# A seminar walk through a designed binder for a bacterial response regulator

The target was a response regulator from a Bacteroidota bacterium, possibly one domain of the full protein.

Target sequence: MKIMIVDDNAGMREMIRDIACRTSDEVVECSDGGTAVTEFGRFRPDTVLMDIEMKGMDGFTAAGHITNIDPAARIIFVTSHNTSAFRTKAKLLHVTGFVCKDRLSDLLTLLERTPSSTPSSEEERS

Starting binder: SLRAFIRRARRHLRNVFRENERRVRAEAGGRASEEEIQAVLDGYRRRKAEDFPRLVEIGKARAAE

Modelled complex:
């Protein structure tokens, strides 16, 4: 999978990568929203994991730009500020999901990479 | 290694809690009592306590791969 991680904190990007990404993934990290928009056009990730509260361009603005480039883009917000207002705004942008930084384990569910998933219990048909 | 992942996960949750605490106190601006602030922070303590074992299980699953 091609994954873009956007957060201005390097330790946070490392933790997100440790939880969400596999060795076989192609991963690009950005430290701000403006760079993320530029790199999205070049990299064309399958999923964008993006912070909301960043200096300069915030995650909502960046998500709007990315959606204009590719309306099918999968964007998951990853943020410490989980208010009903933020969740409502995320829904208006039709983003794929919303994860709190104090519950990063939810990333695996949204990426369909849960560690308890087994072939014998349920297989997706293609 | 699993041990290193667990140390990073614990540090991560501690740092997120501290950030949440700073934000909660800043938003209160001196208008909330310490008791009211602690009631909000208790919610974040529970979230931290709930997520840490889930992160440990992720680390174990990744180590088994």
């Amino acid at each position: 999978m091609k994954i873009m991680i956007v957060d201005d904190n390097a330790g946070m990007r490392e933790m997100i990568r440790d939880i969400a990404c596999r060795t076989s993934d192609e991963v690009v990290e950005c430290s701000d929203g403006g760079t993320a928009v530029t790199e999205f056009g070049r990299f064309r990730p399958d999923t964008v994991l993006m912070d909301i509260e960043m200096k300069g361009m915030d995650g909502f603005t960046a998500a709007g730009h990315i959606t204009n480039i590719d309306p099918a883009a999968r964007i998951i917000f990853v943020t410490s500020h989980n208010t009903s207002a933020f969740r409502t705004k995320a829904k208006l942008l039709h983003v794929t999901g919303f994860v709190c930084k104090d519950r990063l384990s939810d990333l695996l569910t949204l990426l369909e990479r849960t560690p308890s998933s087994t072939p014998s219990s349920e297989e997706e048909r293609s | 290694s699993l041990r290193a992942f667990i140390r990073r996960a614990r540090r991560h949750l501690r740092n997120v809690f501290r950030e949440n605490e700073r934000r909660v106190r800043a938003e209160a601006g001196g208008r909330a009592s310490e008791e009211e602030i602690q009631a909000v922070l208790d919610g974040y303590r529970r979230r931290k306590a709930e997520d840490f074992p889930r992160l440990v299980e992720i680390g174990k699953a990744r180590a088994a791969e």

Everything said here about structure or binding came from computed models, and none of it was measured in a laboratory.

## Phe52Trp

We began with a change to helix 2 of the binder: Phe52Trp. The predicted outcome for binding was no change, so the starting design remained the parent, my word for the best design so far.

Phe52 had no lasting contact with the target, and neither did the Trp that replaced it. The edit swapped one aromatic side chain for a larger one away from the interface, which probably explains the flat result. Elsewhere in the model, the binder's Leu13 lost its contact with target Asp102, and the binder's Asp51 lost a hydrogen bond to the backbone of target Leu104. Small shifts like these can accompany an edit without moving the prediction.

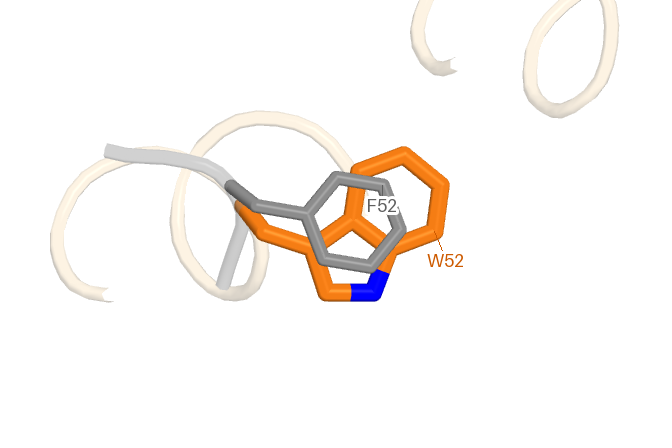
Close-up of Phe52Trp, with the old side chain in gray and the new one in orange; no target residue, which would be blue, is close enough to be drawn. Dashes in these pictures mark polar contacts in a single prediction; only those that persist from model to model count as bonds in the text.

## Lys48Arg

The Lys48Arg variant, also in helix 2, was predicted to bind the target as well as the parent did. The parent stayed as it was.

Neither Lys48 nor Arg48 held a steady contact with the target. Both are long and positively charged, so the edit kept the character of the position, and that likely accounts for the tie. The new model also showed the binder's Glu50 in a salt bridge with target Arg103, and the binder's Ile58 against target Ile19. Those gains came with no predicted benefit.

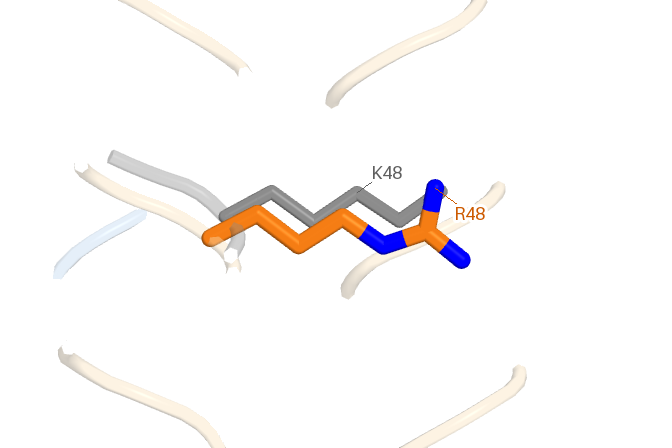
Close-up of Lys48Arg; no target residue is close enough to be drawn.

## Arg62Lys

With Arg62Lys, near the end of helix 2, the binder was expected to hold the target just as before. The parent was kept.

This position did touch the target. Arg62 made hydrogen bonds to the backbone of target residues Ile19 and Cys21. Lys62 kept the one to Cys21, lost the one to Ile19, and rested its chain against Ile19 instead. Lys and Arg are both long and positively charged, and the likely reading is that either can serve here.

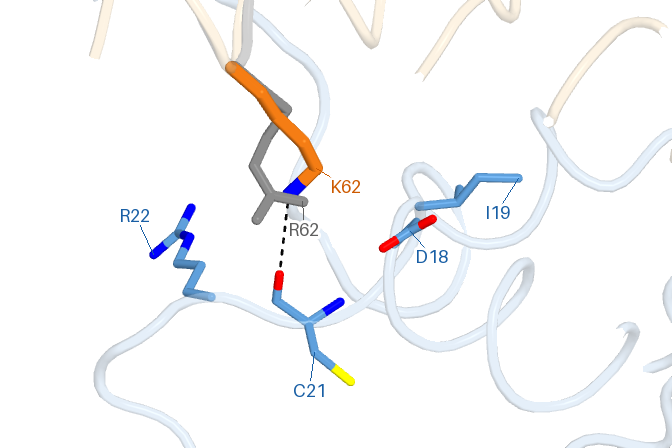
Close-up of Arg62Lys, with target residues Asp18, Ile19, Cys21 and Arg22 drawn.

## Ala61Val

When Ala61Val was introduced in helix 2, the modelled complex with the target was no different in strength. The parent carried on unchanged.

Ala61 sat against target Pro115, and Val61 did the same. Both side chains are small and apolar, which suits a proline neighbor. The extra bulk of Val brought no new target contact, and that probably explains why it earned nothing.

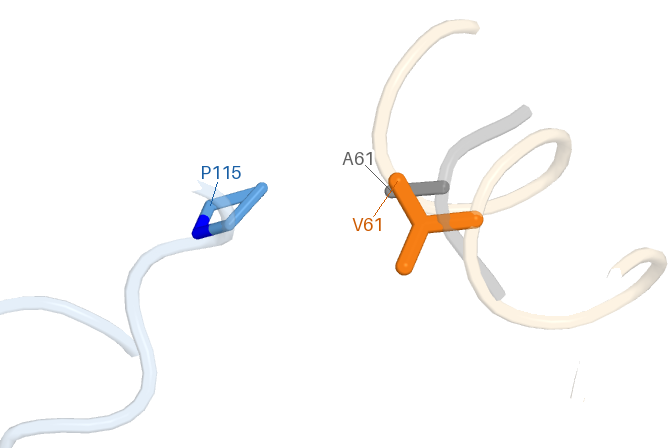
Close-up of Ala61Val, with target residue Pro115 drawn.

## Phe5Arg

Next came Phe5Arg, in helix 1, and the computed verdict was inconsequential. The parent still had Phe5.

That may surprise you, because the chemistry changed completely. Phe5 had lain against target residues Met15, Asp18 and Ile19. Arg5 gave up that packing and formed a salt bridge with Asp18, along with a hydrogen bond to its backbone. A positive charge suits an acidic residue, so the new pairing may have paid for the lost aromatic contact.

Other parts of the binder shifted too. Leu55 moved onto target Met15, Ile58 onto Ile19 and Glu65 onto Arg22, while Leu13 and Asp51 both came away from Asp102.

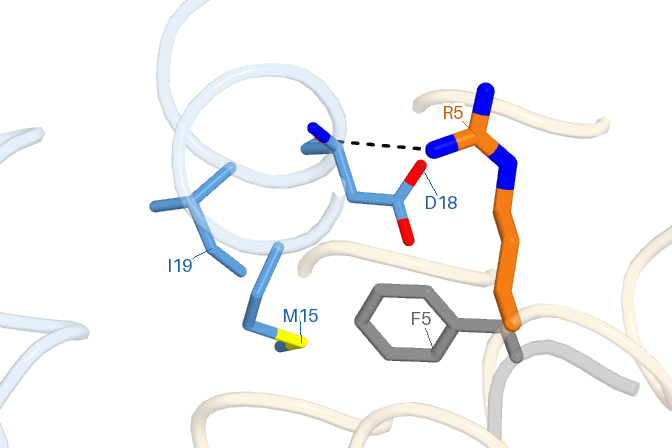
Close-up of Phe5Arg, with target residues Met15, Asp18 and Ile19 drawn.

## Phe5Ala

A second change was made at the same place: Phe5Ala. The predicted outcome for binding was a decline, and a large one. The parent kept Phe5.

Phe5 had covered Met15, Asp18 and Ile19 on the target, while Ala5 had no steady contact with any of them. Ala is small and uncharged, so it could offer neither the bulk of Phe nor the charge of Arg, and that is the likely reason for the drop.

Leu55 and Ile58 again gained contacts, with Met15 and Ile19, and Arg47 gained one with Arg103. This did not rescue the prediction. Leu13 and Asp51 also lost Asp102, as they had with Arg5, and Ala61 lost Pro115.

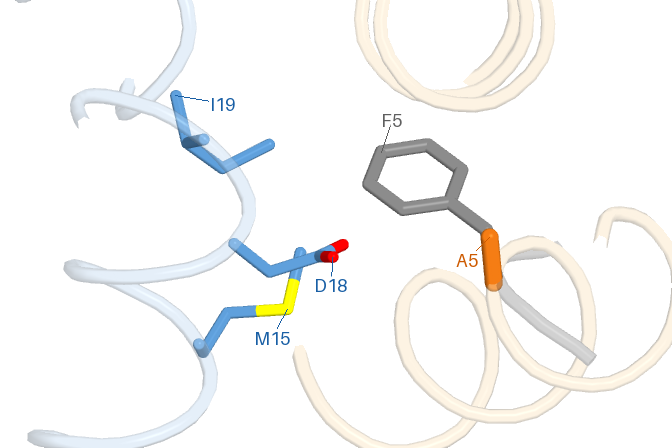
Close-up of Phe5Ala, with target residues Met15, Asp18 and Ile19 drawn.

## Leu55Trp

The Leu55Trp variant, in helix 2, was predicted to bind the target far less tightly than the parent. Leu55 stayed.

In the parent, Leu55 touched target residues Ile19 and Ser105. Trp55 reached Met15, Ile19 and Leu104, which sounds like progress. But the binder's Phe5 lost its contacts with Met15 and Ile19, and the binder's His12 lost Leu104. My inference is that the larger ring crowded out neighbors that had been using the same surface. A side chain can gain contacts of its own while the interface as a whole gets worse.

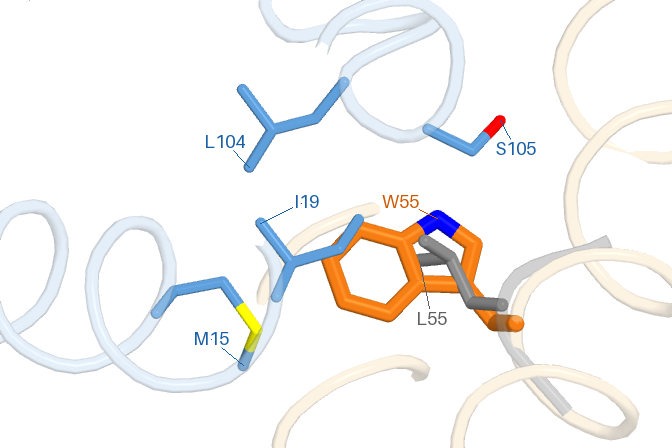
Close-up of Leu55Trp, with target residues Met15, Ile19, Leu104 and Ser105 drawn.

## Leu13Asp

With Leu13Asp, in helix 1, the binder was expected to hold the target less avidly, by a clear margin. The parent kept its Leu.

Leu13 had rested against target Asp102, and Asp13 made no steady contact. The likely cost was the loss of an apolar side chain that could pack there. That contact had also vanished in some models whose predicted binding held steady, so its loss alone cannot settle the matter. Asp51 came away from Asp102 as well, while Arg47 gained contact with Arg103 and Ile58 with Ile19.

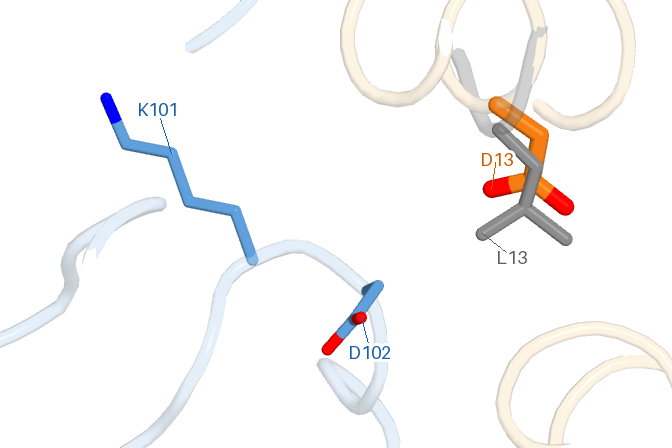
Close-up of Leu13Asp, with target residues Lys101 and Asp102 drawn.

## Ala9Met

When Ala9Met was introduced in helix 1, the modelled complex was weaker, again by a clear margin. Ala9 was retained.

Ala9 had only a marginal contact with target Met15. Met9 settled onto both Met15 and Ile19, two apolar residues that should welcome an apolar side chain. The trouble, as with Leu55Trp, was that Phe5 lost those same two residues. The longer side chain probably took over surface that Phe5 had been covering. Leu13 also lost Asp102, and a new hydrogen bond from the binder's Arg23 to target His81 did not make up the difference.

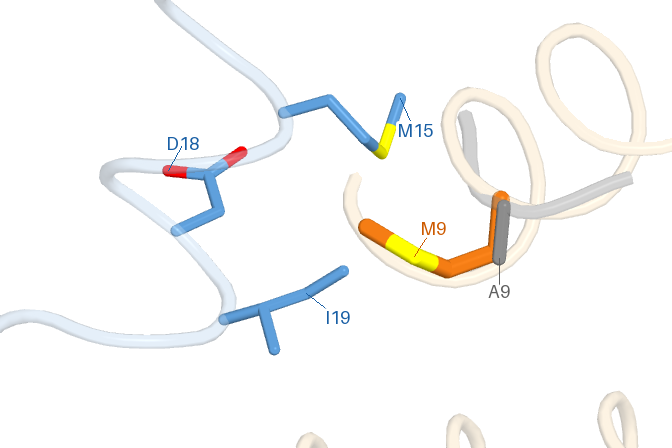
Close-up of Ala9Met, with target residues Met15, Asp18 and Ile19 drawn.

## Glu19Lys

Glu19Lys reversed a charge in helix 1, and its predicted verdict was inconsequential. The parent kept Glu19.

Glu19 had only grazed target Ser80, and Lys19 had no steady contact at all. With so little at stake, even a full swap from negative to positive probably had little to disturb. Arg23 again picked up a hydrogen bond to His81, this time beside a neutral result.

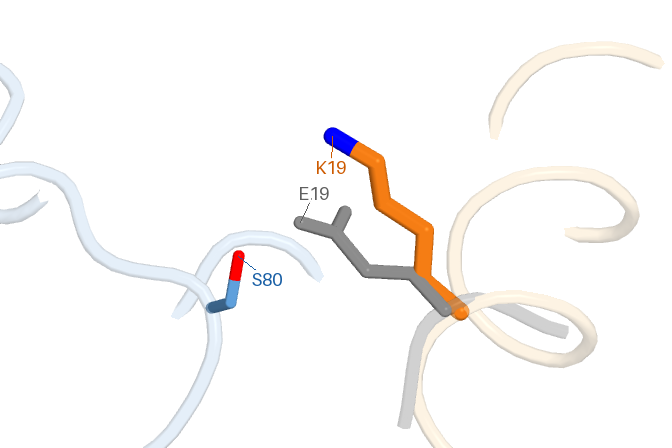
Close-up of Glu19Lys, with target residue Ser80 drawn.

## Arg8Tyr

A change was made in the first helix: Arg8Tyr. The predicted outcome for binding was a large decline, and Arg8 stayed in the parent.

Arg8 had formed salt bridges with target residues Glu14 and Asp18. Tyr8 contacted Met15 and made a hydrogen bond to the backbone of target Gly11, but it carries no positive charge to answer two acids. Losing that charge pairing is the likeliest reason for the drop. The hydrogen bond between Arg23 and His81 appeared here too, so by now we had seen it beside both neutral and poor results.

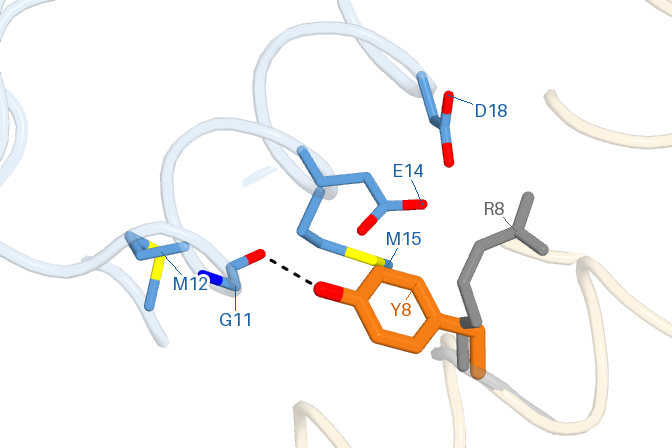
Close-up of Arg8Tyr, with target residues Gly11, Met12, Glu14, Met15 and Asp18 drawn.

## Leu55Phe

The Leu55Phe variant was predicted to bind the target less tightly than the parent. The decline was plain, though not as severe as with Trp. Leu55 stayed.

Phe55 kept contact with target Ile19 and added Met15, but let go of Ser105. Trp55 had made the same trade. Both replacements are larger and aromatic, so the common inference is that this spot prefers something more compact. Leu13 and Ala61 also lost their contacts with Asp102 and Pro115, while Arg47 gained Arg103 and Arg23 gained its hydrogen bond to His81.

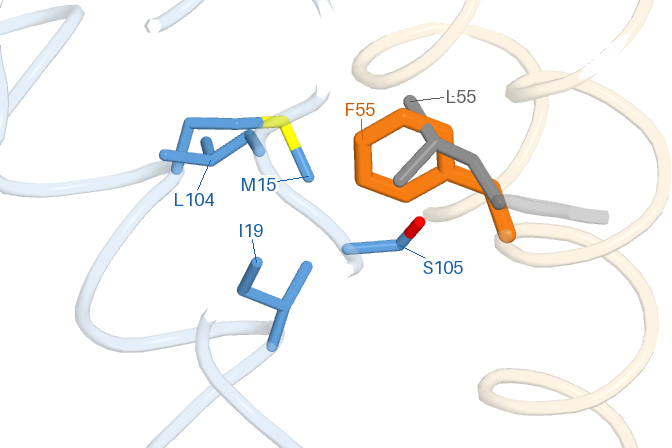
Close-up of Leu55Phe, with target residues Met15, Ile19, Leu104 and Ser105 drawn.

## Val16Tyr

With Val16Tyr, in helix 1, the binder was expected to hold the target far less avidly. Val16 remained in the parent.

Val16 had sat against target residues Lys101 and Asp102. Tyr16 kept both, added Ser80, and made hydrogen bonds to Asp102 and to the backbone of Ser80. On paper that is a richer set of contacts. Asp51 did lose its hydrogen bond to the backbone of Leu104, but the contacts do not really explain so large a drop. Perhaps the bulky ring fits poorly here, though that is only a guess.

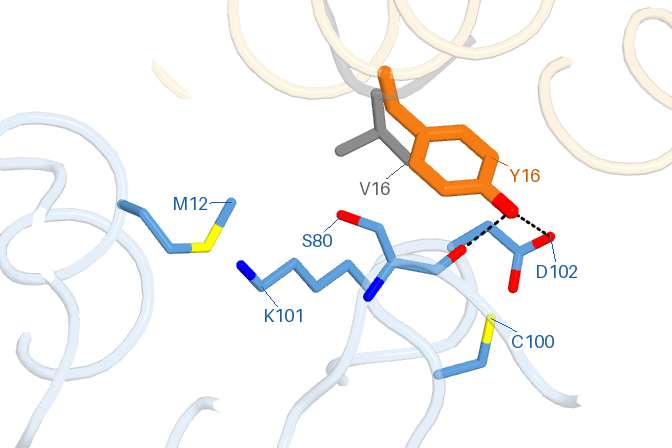
Close-up of Val16Tyr, with target residues Met12, Ser80, Cys100, Lys101 and Asp102 drawn.

## Val16Met

When Val16Met was introduced, the modelled complex was tighter, by a clear margin. This edit was carried forward, and the parent now had Met16.

Met16 kept the contacts with target Lys101 and Asp102 and added Met12. Met is longer than Val and still apolar, so the extra reach toward another apolar side chain probably helped.

The surroundings changed as well. The binder's Asn20 gained a hydrogen bond to Asp102, Arg23 gained one to His81, and Arg47 touched Arg103. Asp51 lost Asp102 and Ala61 lost Pro115, so the gain did not require every old contact to survive.

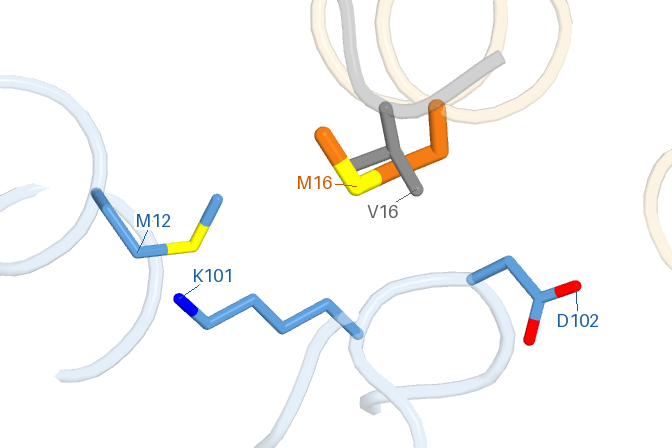
Close-up of Val16Met, with target residues Met12, Lys101 and Asp102 drawn.

## Leu13Asn

Leu13Asn was tried on the new parent, and the predicted verdict was detrimental, a plain loss. Leu13 stayed beside Met16.

Like Asp13 before it, Asn13 had no steady contact with target Asp102. Asn is polar but uncharged, so a clash of negative charges cannot be the whole story at this position. What the two failures share is the loss of an apolar side chain.

The neighborhood shifted too. Met16 lost Met12, and Asn20 lost its hydrogen bond to Asp102. The binder's Lys48 formed a salt bridge with Asp102, and Arg23 formed one with target Glu53, but the prediction still fell.

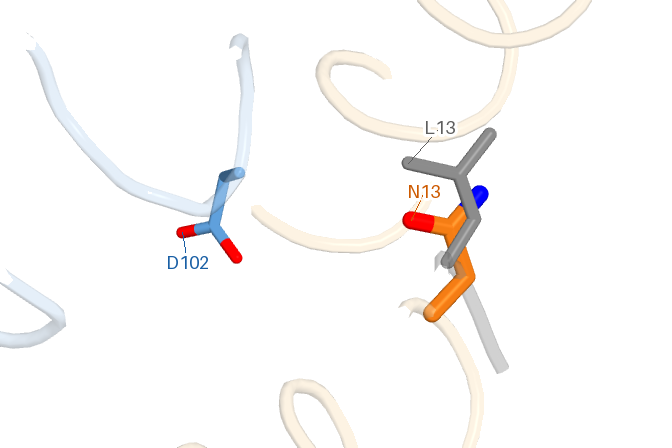
Close-up of Leu13Asn, with target residue Asp102 drawn.

## Ile58Tyr

A change was made in helix 2: Ile58Tyr. The predicted outcome for binding was a decline, plain in size. The parent kept Ile58.

Ile58 had touched target residues Ile19, Ser105 and Leu108. Tyr58 held on to Ile19 and Leu108, added Pro115, and made a hydrogen bond to the backbone of Ile19, but it lost Ser105. Meanwhile Arg62 lost its own hydrogen bond to the Ile19 backbone. A bulkier, more polar side chain may suit this largely apolar patch less well, though the contacts leave room for doubt.

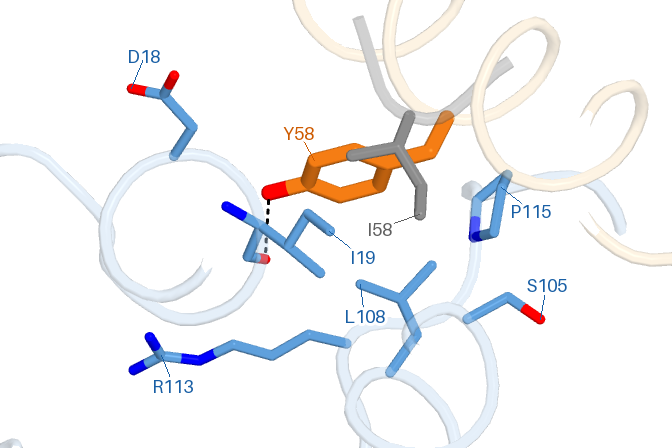
Close-up of Ile58Tyr, with target residues Asp18, Ile19, Ser105, Leu108, Arg113 and Pro115 drawn.

## Glu19Arg

The Glu19Arg variant was predicted to bind the target as well as the parent did. Glu19 was kept.

The story matched Glu19Lys. Glu19 had only a marginal contact with target Ser80, and Arg19 had no steady one. Two positively charged replacements had now left the prediction level, which suggests that charge matters little at this position.

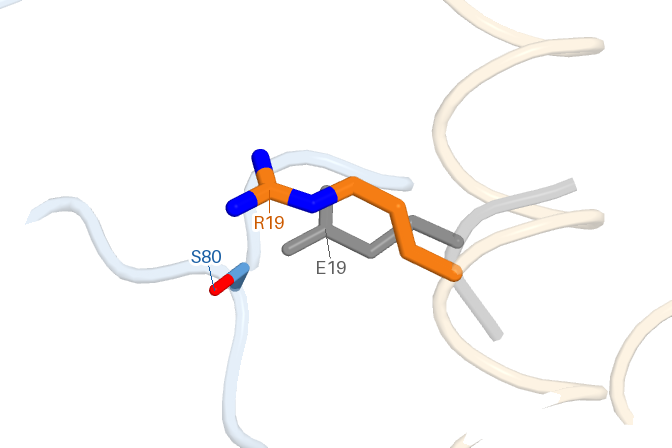
Close-up of Glu19Arg, with target residue Ser80 drawn.

## Asp51Glu

With Asp51Glu, in helix 2, the binder was expected to hold the target more avidly, by a clear margin. The edit was carried forward, joining Met16.

Asp51 had touched target Arg103 and made a hydrogen bond to Ser105. Glu51 kept both, added packing against Ser105, and gained hydrogen bonds to the backbone of Leu104 and Ser105. Glu has the same negative charge on a longer side chain, and that added reach probably helped.

There were losses nearby: Arg47 came away from Arg103, Glu50 lost its salt bridge with Arg103, and Leu55 lost Ser105. The prediction improved in spite of them.

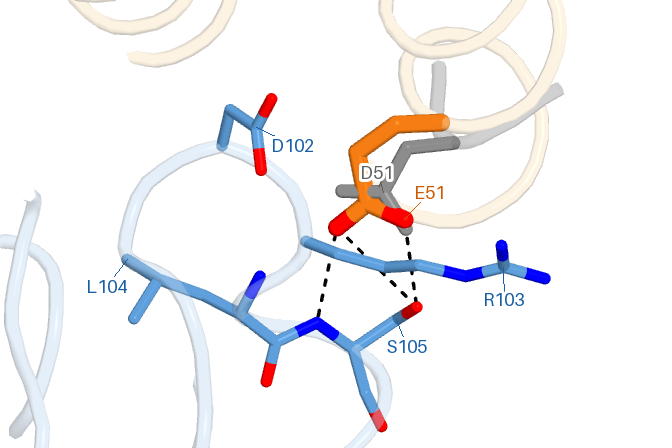
Close-up of Asp51Glu, with target residues Asp102, Arg103, Leu104 and Ser105 drawn.

## The best design

The overall best design was the starting binder with Val16Met and Asp51Glu. Its predicted improvement over the start was large.

Best binder: SLRAFIRRARRHLRNMFRENERRVRAEAGGRASEEEIQAVLDGYRRRKAEEFPRLVEIGKARAAE

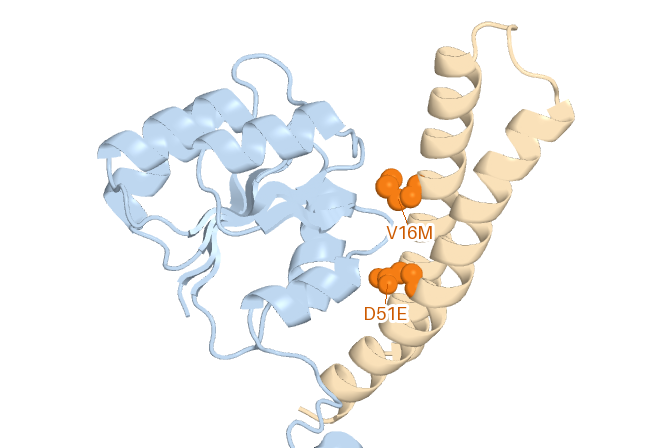
The whole final complex, with the target in pale blue, the binder in pale orange, and the side chains that differ from the start shown as orange spheres.

## What this target wants from a binder

The predictions favored an apolar core flanked by well-placed charges. Around target residues Met15, Ile19 and Leu108, they favored Leu at binder position 55 and Ile at 58 over the larger aromatics tried there. Position 5 needed a substantial side chain: Phe and Arg ranked alike, while Ala fell far behind. Position 9 favored small Ala over Met, which appeared to compete with Phe5.

Near target residues Met12, Lys101 and Asp102, position 16 favored the long, apolar Met over Val, and Tyr did badly. Position 13 favored apolar Leu over Asp or Asn.

For charge, position 8 favored Arg opposite Glu14 and Asp18, with Tyr as the only alternative tested. Position 51 favored Glu over Asp, near Arg103 and the backbone of Leu104 and Ser105. Position 62 accepted Arg or Lys.

The edits tried at positions 19, 48, 52 and 61 made no predicted difference. His12, Asn20, Arg23, Arg47 and Arg54 also touched or neared the target in the best model, but they were never varied, so their importance remains open.

What the predictions advise against is trimming position 5 to Ala, removing the positive charge at position 8, putting polar groups at position 13, and forcing bulk in where neighbors already share the surface. They also caution against judging an edit by its new contacts alone, since several variants gained contacts and still ranked worse.